The target is a peptide-methionine (S)-S-oxide reductase from Yersinia, or possibly one domain of it. The site is made mostly of loops, with a small contribution from a helix, and the binder is a nanobody (VHH).

Target sequence: MDSQMTSSYVWEEIHSFQSVSEFNRFQEWINHQLNNGFIAEIPVAEYYASENFHERWFQKKSGEVWRLVNPDFPFLGYWGPIK

Starting nanobody: QVQLQESGGGLVEAGGSLRLSCLGSGLSSSLISMGWFRQAPGKEREFVASINTGTGSTNYADSVKGRFTISRDNAKNTVYLQMSSLKPEDTAVYYCAGVTEDFDVVWGQGTQVTVSS

In silico complex, binder last:
């Protein structure tokens, strides 16, 4: 993993995933953060593109909220802040 | 190795319909998505429609929504594009596309669709 996955206290946007495997590994990392209580999953209030794209929202202890949007070709997914 | 073969192109009057077919062979069952792109002379190849091979989710370019329908025969790994209410602007070479787990696109050879006014 490169600069988009650098550290837990500085998150970086991912504008597209490069493979199904990359997306799945990123989801595993997120689930680890959830299971350890570092972040919380919260309800989705509005969709990134449309309701057809599966999406999950996560809140850091700072209150900052980030979205993980699943790839669905031709869209290659997204990870980034909501604000 | 994935191979894609298009068929069903031709000449049609404006307002008419055509159905394109794309037969996948080789390791085509490993594709995560199949779909169609098109390229008119002097223009870049553009997305038309796709179908997710796992979920069946479909996506369409705005220019074709409501006129074109993509569908898939999972048993034969064949994808169809039903084109209706055709316009001269739909004239292009239509390419079948298959998408791998690495998000690489495998292309067919293309089939010409010509819509006359």
């Amino acid at each position: 993993m490169d600069s988009q996955m650098t550290s837990s206290y500085v998150w970086e946007e991912i504008h597209s995933f490069q493979s199904v495997s990359e997306f799945n590994r990123f989801q595993e990392w997120i689930n680890h953060q959830l299971n350890n209580g570092f972040i919380a999953e919260i309800p989705v209030a509005e969709y990134y593109a449309s309701e057809n794209f599966h999406e999950r929202w996560f809140q850091k202890k700072s209150g900052e909220v980030w979205r993980l949007v699943n790839p669905d070709f031709p869209f290659l997914g997204y990870w980034g802040p909501i604000k | 190795q994935v191979q894609l073969q298009e068929s069903g192109g031709g000449l049609v009057e404006a307002g008419g319909s055509l159905r394109l077919s794309c037969l996948g062979s080789g390791l085509s069952s490993s594709l995560i998505s199949m779909g169609w792109f098109r390229q008119a002379p002097g223009k870049e190849r553009e997305f038309v429609a796709s179908i997710n091979t796992g979920t069946g989710s479909t996506n369409y370019a705005d220019s074709v929504k409501g006129r074109f329908t993509i569908s898939r025969d999972n048993a034969k790994n064949t994808v169809y594009l039903q084109m209706s209410s055709l316009k001269p602007e739909d004239t292009a070479v239509y390419y079948c596309a298959g998408v791998t787990e690495d998000f690489d696109v495998v292309w067919g050879q293309g089939t010409q669709v010509t819509v006359s006014s």

Residues are numbered sequentially along each chain, without an antibody numbering scheme. All structures and binding outcomes here come from prediction, and none has been measured.

At the start, target F73 is surrounded by binder S33, F37, V99 and V105, while binder F47 rests against target P74. In CDR2, binder N52, S57 and N59 hydrogen-bond to target D72, and binder S50 and N59 to the backbone of target F73. Binder I32 and E101 meet target V20, and binder F103 lies across target F17, Q18, S19, V20, P71 and L76. Every edit is to the nanobody, and each mutant is compared with the working design, the best so far.

The first mutant combines S33D, S50A and N59S, and is strongly disfavored by the calculation. No reliable binding pose emerges, so any reason must be inferred from the old contacts. Aspartate puts a charge beside the ring of target F73, alanine removes a hydroxyl that bonded to its backbone, and serine may be too short to reach target D72.

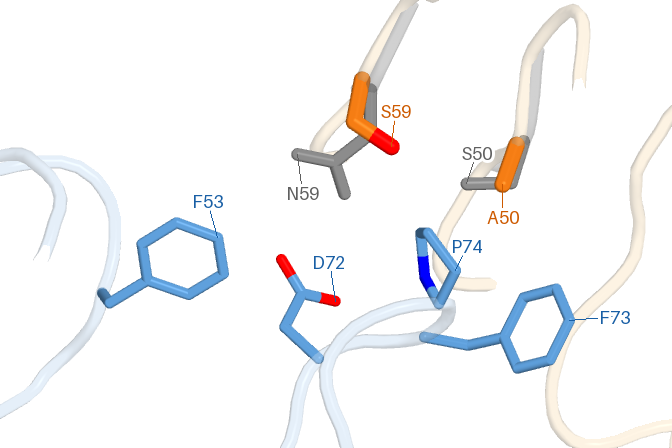
N59S and S50A are laid onto the earlier pose near target D72, F73 and P74, with old side chains gray, new ones orange and target residues blue. Throughout, dashed lines are the polar contacts of just the one model drawn; a bond that most other predictions lack is treated as absent in the text.

I32R, N52A and F103M together give a much poorer predicted binder, which cannot be placed with confidence. Arginine brings charge to the nonpolar contact with target V20, and alanine gives up a hydrogen bond to target D72. Flexible methionine may also be a poor substitute for the broad, flat ring of binder F103.

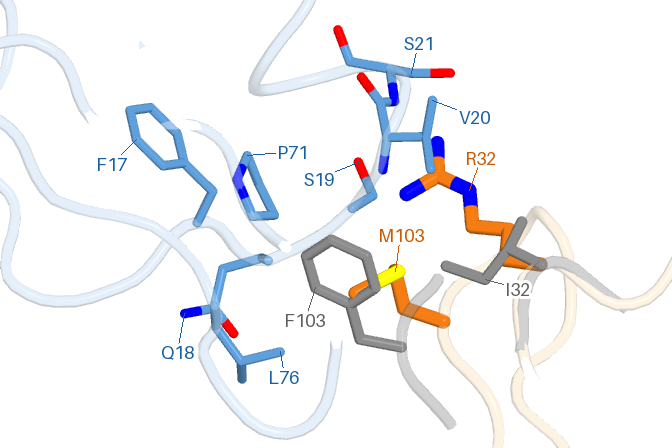
F103M and I32R are laid onto the earlier pose beside target F17 to S21, P71 and L76.

S57T with D102L is predicted to be damaging. Binder T57 only grazes target D72, where serine made a hydrogen bond, and position 102 stays marginal beside target Q18 and S19. Binder N52 also loses its bond to target D72, binder N59 its bond to the target F73 backbone, and binder I32 its packing on target V20. New contacts from binder F37 to target P74 and binder A97 to target F73 apparently do not compensate.

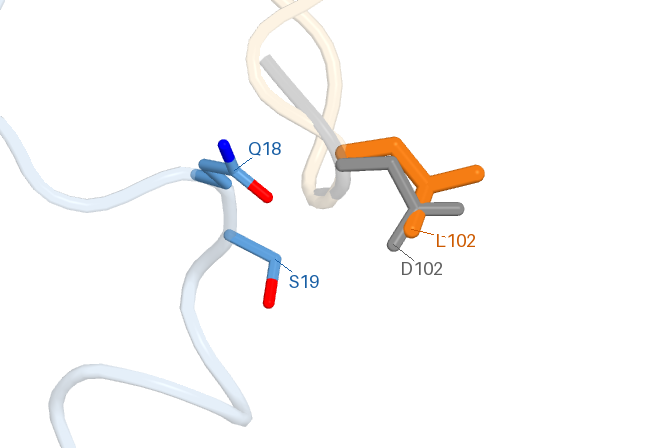
D102L is shown beside target Q18 and S19.

The calculation strongly disfavors S50L with D102S, and finds no dependable pose. Binder D102 only brushed the target, so suspicion falls on position 50, where leucine is bulkier than serine and has no hydroxyl for the backbone of target F73.

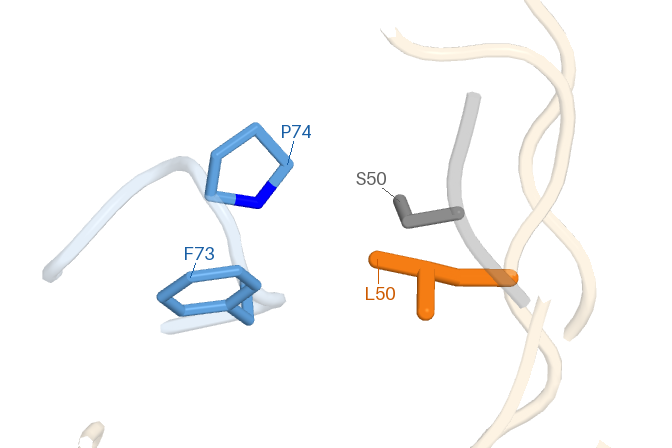
S50L is shown with target F73 and P74.

Pairing S50N with F103Y makes a far poorer predicted binder, with no settled pose. Both edits look conservative, but asparagine changes the reach of the group bonding to target F73, and tyrosine adds a hydroxyl to a ring with many target neighbors. Either may upset a close fit.

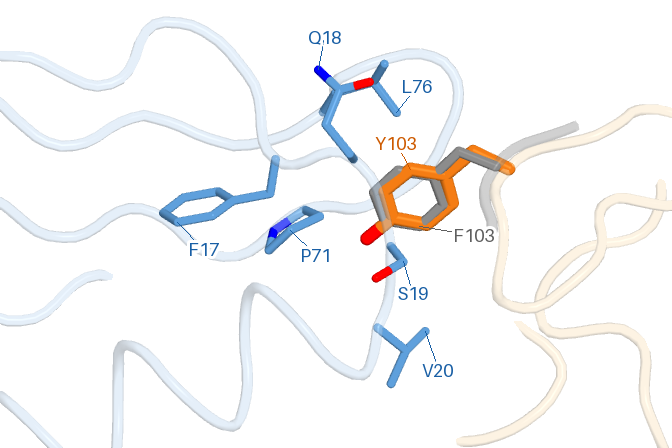
F103Y is drawn among target F17 to V20, P71 and L76.

S50L, N52D and D102F are predicted to be severely damaging as a set, and the pose is uncertain. Leucine again removes the hydroxyl at binder position 50. Aspartate at binder position 52 replaces a hydrogen-bond partner of target D72 with a like charge, which probably repels it.

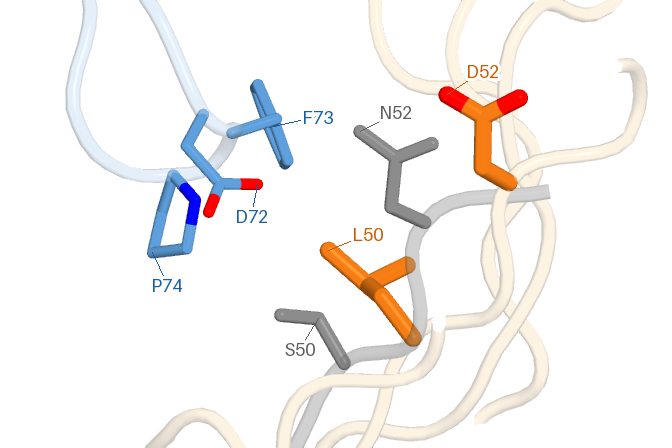
S50L and N52D appear beside target D72, F73 and P74.

N59V alone is strongly disfavored by the calculation. The binder's asparagine bonded to target D72 and the F73 backbone while touching P74, and with valine no convincing complex forms. This single edit shows that the position matters, probably because a short, branched hydrocarbon cannot supply those polar contacts.

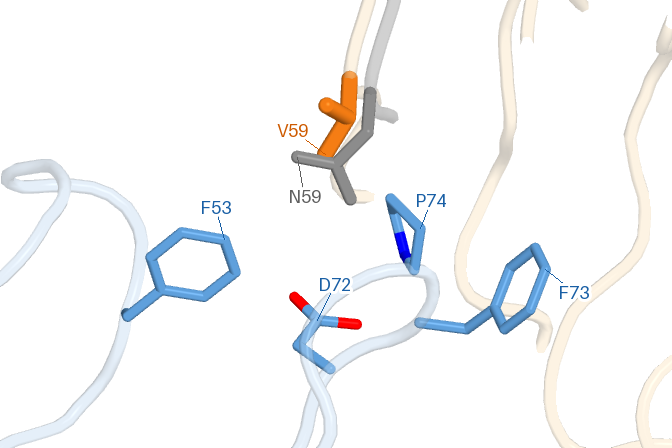
N59V is shown with target F53, D72, F73 and P74.

The mutant carrying S33R and V99I is a much poorer predicted binder and lacks a trustworthy pose. Both original residues lie against target F73. A long, charged arginine may crowd that ring, although a contribution from isoleucine cannot be excluded.

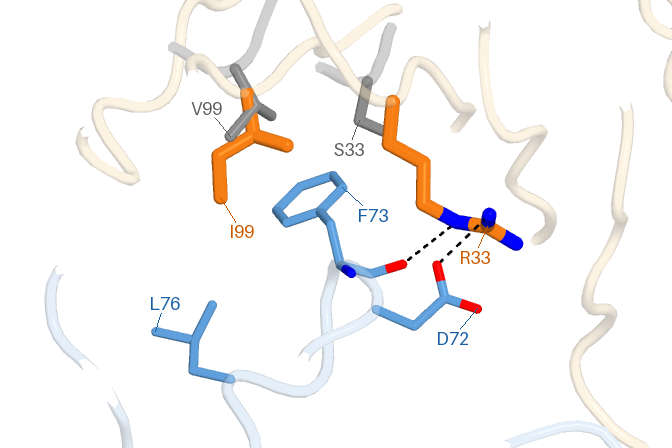
S33R and V99I are drawn near target D72, F73 and L76.

N59E, another single edit, is predicted to be highly damaging and leaves the pose unresolved. Glutamate is polar, but it lacks asparagine's hydrogen-bond donor and brings negative charge toward target D72. Polarity alone therefore seems insufficient here.

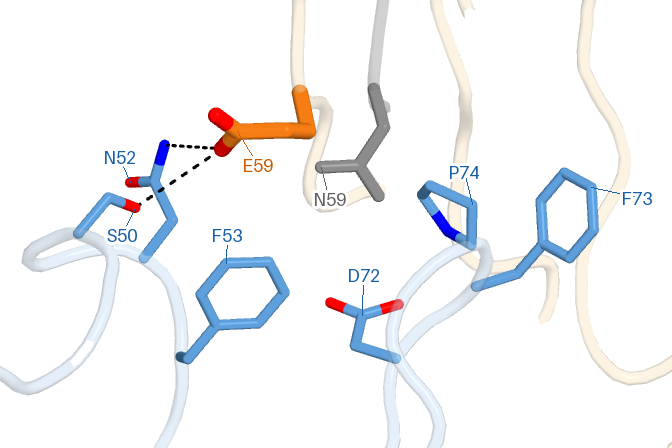
N59E is shown with target N52, F53, D72, F73 and P74.

V99L is favored by the calculation. The longer leucine keeps the contact with target F73 and also reaches target L76, while binder A97 now meets F73 too. Binder N52 and S57 lose their bonds to target D72, and binder N59 its contact with target P74, so the fuller nonpolar packing appears to outweigh these losses. This mutant replaces the starting sequence as the working design.

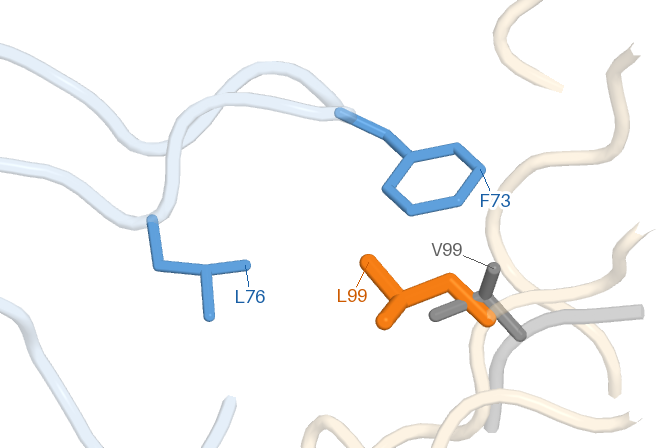
V99L is shown beside target F73 and L76.

I32G with E101G yields a far poorer predicted binder, with no reliable placement. Binder I32 by now only skims target V20, but binder E101 packs against it and shares a backbone-to-backbone hydrogen bond with it. Glycine could keep that bond in principle, yet it removes side-chain packing and probably loosens the loops.

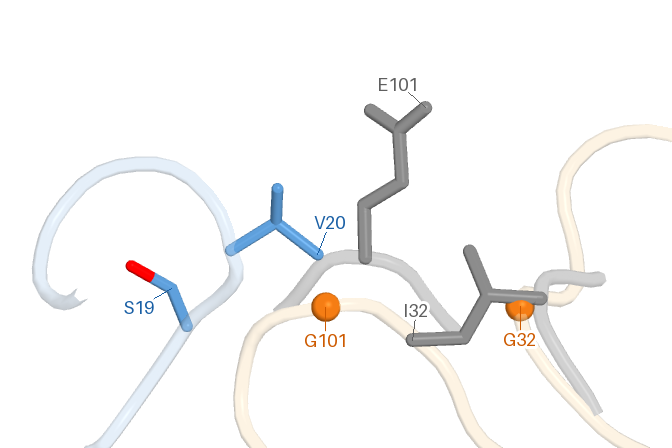
E101G and I32G are laid onto the earlier pose near target S19 and V20.

The combination of N59Y and E101I is disfavored by the calculation. Binder I101 retains both the backbone bond and the packing with target V20. Binder Y59 trades hydrogen bonds to target D72 and F73 for one to the backbone of target N52, and lies against target N52, F53 and D72. Binder N52 regains its bond to target D72, and the binder T58 backbone bonds to target N52. With so many gains, the contacts do not clearly explain the decline.

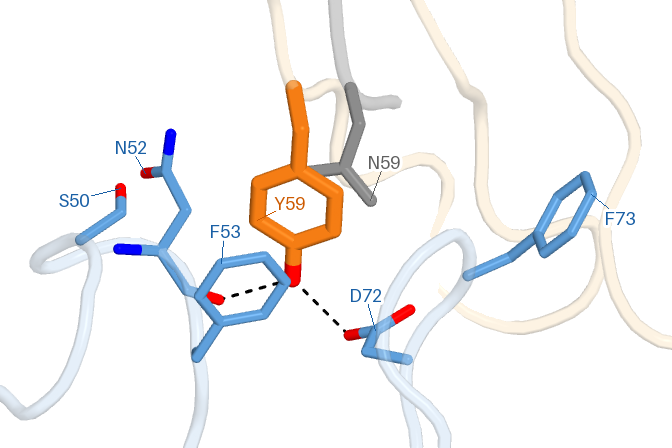
N59Y is drawn with target N52, F53, D72 and F73.

S33A, L99V and E101Y make a poorer predicted binder. Binder A33 still touches target F73, and binder Y101 keeps both interactions with target V20. The contacts from binder position 99 to target L76 and binder A97 to target F73 disappear, though binder S57 and N59 recover earlier ones. Undoing V99L is a plausible cause, since that edit was favored alone.

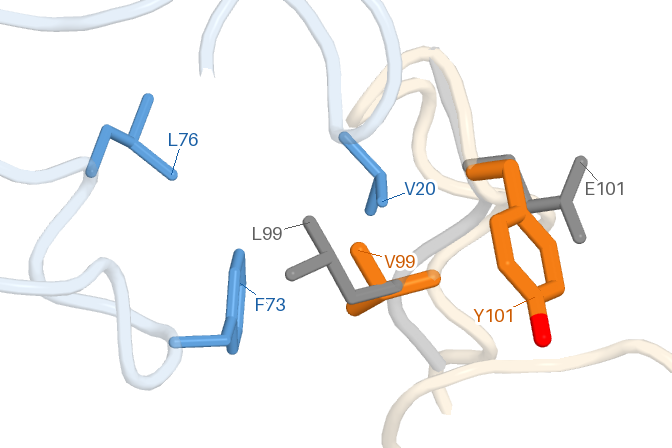
E101Y and L99V appear with target V20, F73 and L76.

S33E with F103Y is predicted to be very damaging, and no credible pose remains. Glutamate puts charge beside target F73, as aspartate and arginine did earlier. Tyrosine at binder position 103 has also appeared in a disfavored pair before, so neither edit can be singled out.

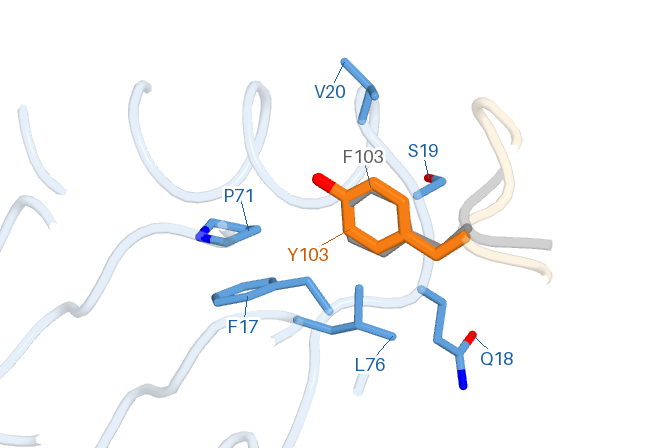
F103Y is shown against target F17 to V20, P71 and L76.

The calculation heavily disfavors S57K with F103V and cannot settle on a pose. Binder S57 has little contact in the working design, so the likelier cause is valine, which seems too small to span the target surface that binder F103 covered.

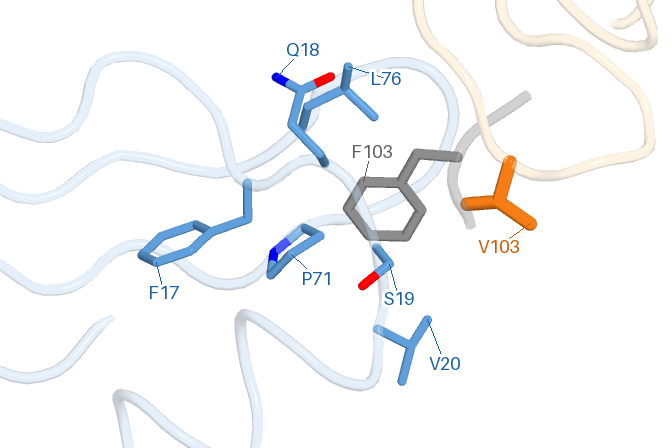
F103V is drawn among target F17 to V20, P71 and L76.

I32W with S57R is predicted to be advantageous. Where isoleucine scarcely reached target V20, the large tryptophan ring packs against both V20 and P71. Binder R57 turns a glancing contact with target D72 into a salt bridge and hydrogen-bonds to the backbone of target N52. Either edit could supply the gain, and both join V99L in the working design.

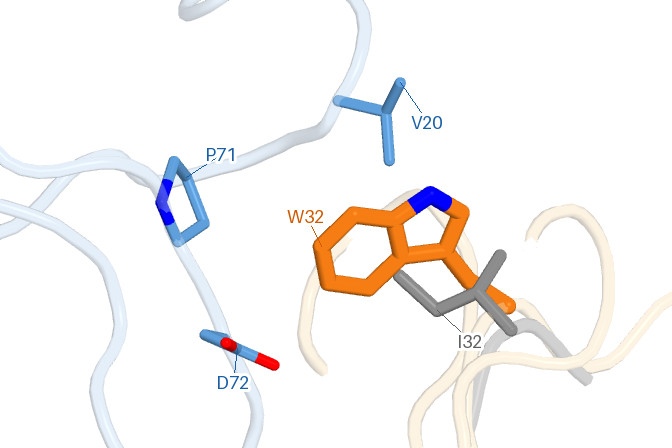
I32W is shown with target V20, P71 and D72.

W32I, T55G and F103D produce a much poorer predicted binder, whose pose is undetermined. Binder T55 had no lasting target contact, but the other edits remove both aromatic rings covering target V20 and P71. Burying aspartate on this largely nonpolar patch is probably costly as well.

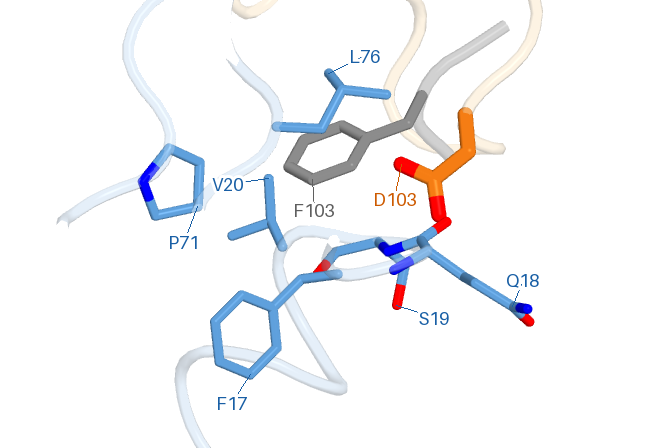
F103D is laid onto the earlier pose among target F17 to V20, P71 and L76.

T53L, N59R and V105L give a better predicted binder. In the working design, binder N59 touches target F53 and hydrogen-bonds to target D72. Arginine keeps the F53 contact and forms salt bridges with both target E51 and D72. Binder L105 stays against target F73, binder position 53 makes no steady contact before or after, and binder L99 loses touch with target L76. Charge pairing is the most evident explanation, though it is not isolated. All three edits enter the working design.

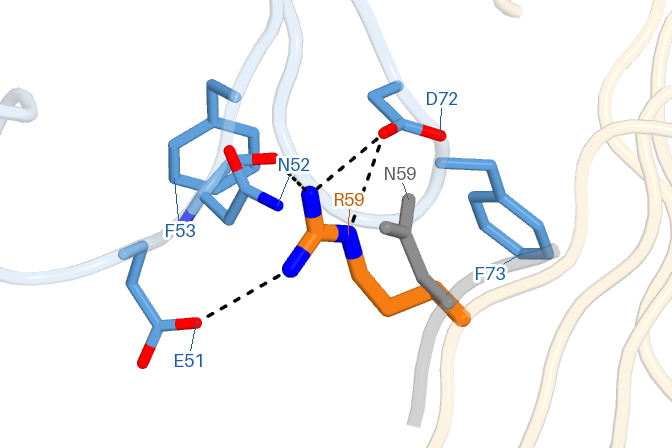
N59R is shown with target E51, N52, F53, D72 and F73.

The mutant with R59N, L99D and E101S is strongly disfavored by the calculation and has no dependable pose. Asparagine forfeits the salt bridges, and aspartate replaces a nonpolar neighbor of target F73 with a charge. Both probably hurt, while serine may offer target V20 less packing.

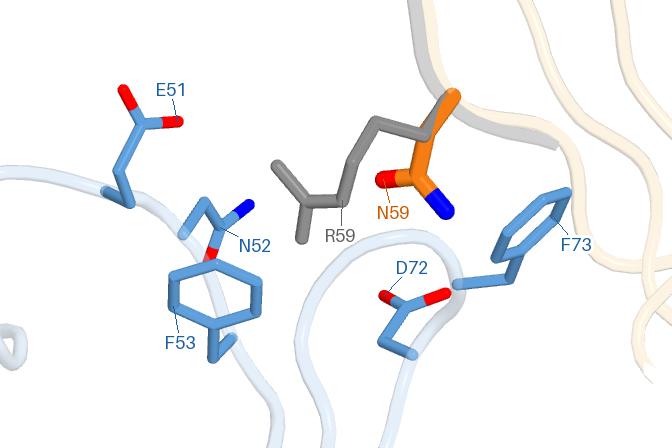
R59N is laid onto the earlier pose near target E51, F53 and D72.

The best design overall carries I32W, T53L, S57R, N59R, V99L and V105L. It is a far better predicted binder than the start, and its interface is modelled with confidence.

Final nanobody: QVQLQESGGGLVEAGGSLRLSCLGSGLSSSLWSMGWFRQAPGKEREFVASINLGTGRTRYADSVKGRFTISRDNAKNTVYLQMSSLKPEDTAVYYCAGLTEDFDLVWGQGTQVTVSS

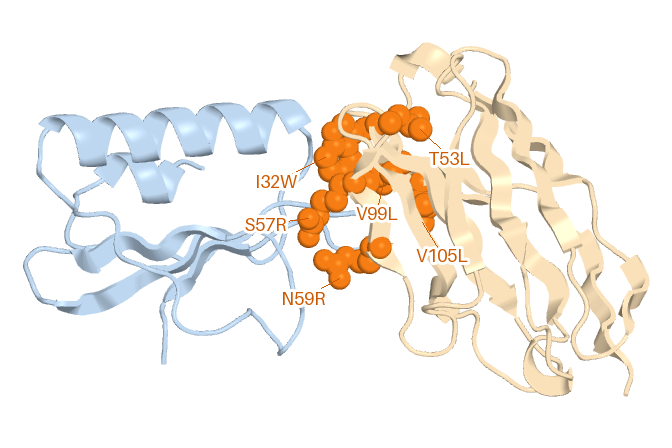
The whole final complex shows the target in pale blue and the binder in pale orange, with side chains that differ from the start as orange spheres.

For this target, the predictions favor an uncharged enclosure around target F73 and P74. The binder builds it from F37, F47, A97, L99 and L105, with small serines at 33 and 50, the latter bonding to the target backbone. Leucine in place of valine at 99 is the only gain shown by a single edit.

They also favor aromatic cover for target V20 and P71, supplied by binder F103 and W32. Binder position 101 holds target V20 through a backbone bond and packing that several side chains can preserve. Facing the acidic target E51 and D72, the preferred design has long, positive side chains, with arginine at binder positions 57 and 59.

The clearest things to avoid are valine and glutamate at binder position 59. On the weaker evidence of combined edits, the predictions also disfavor replacing binder F103 or S50, placing charge at binder positions 33 or 99, and stripping binder positions 32 and 101 to glycine.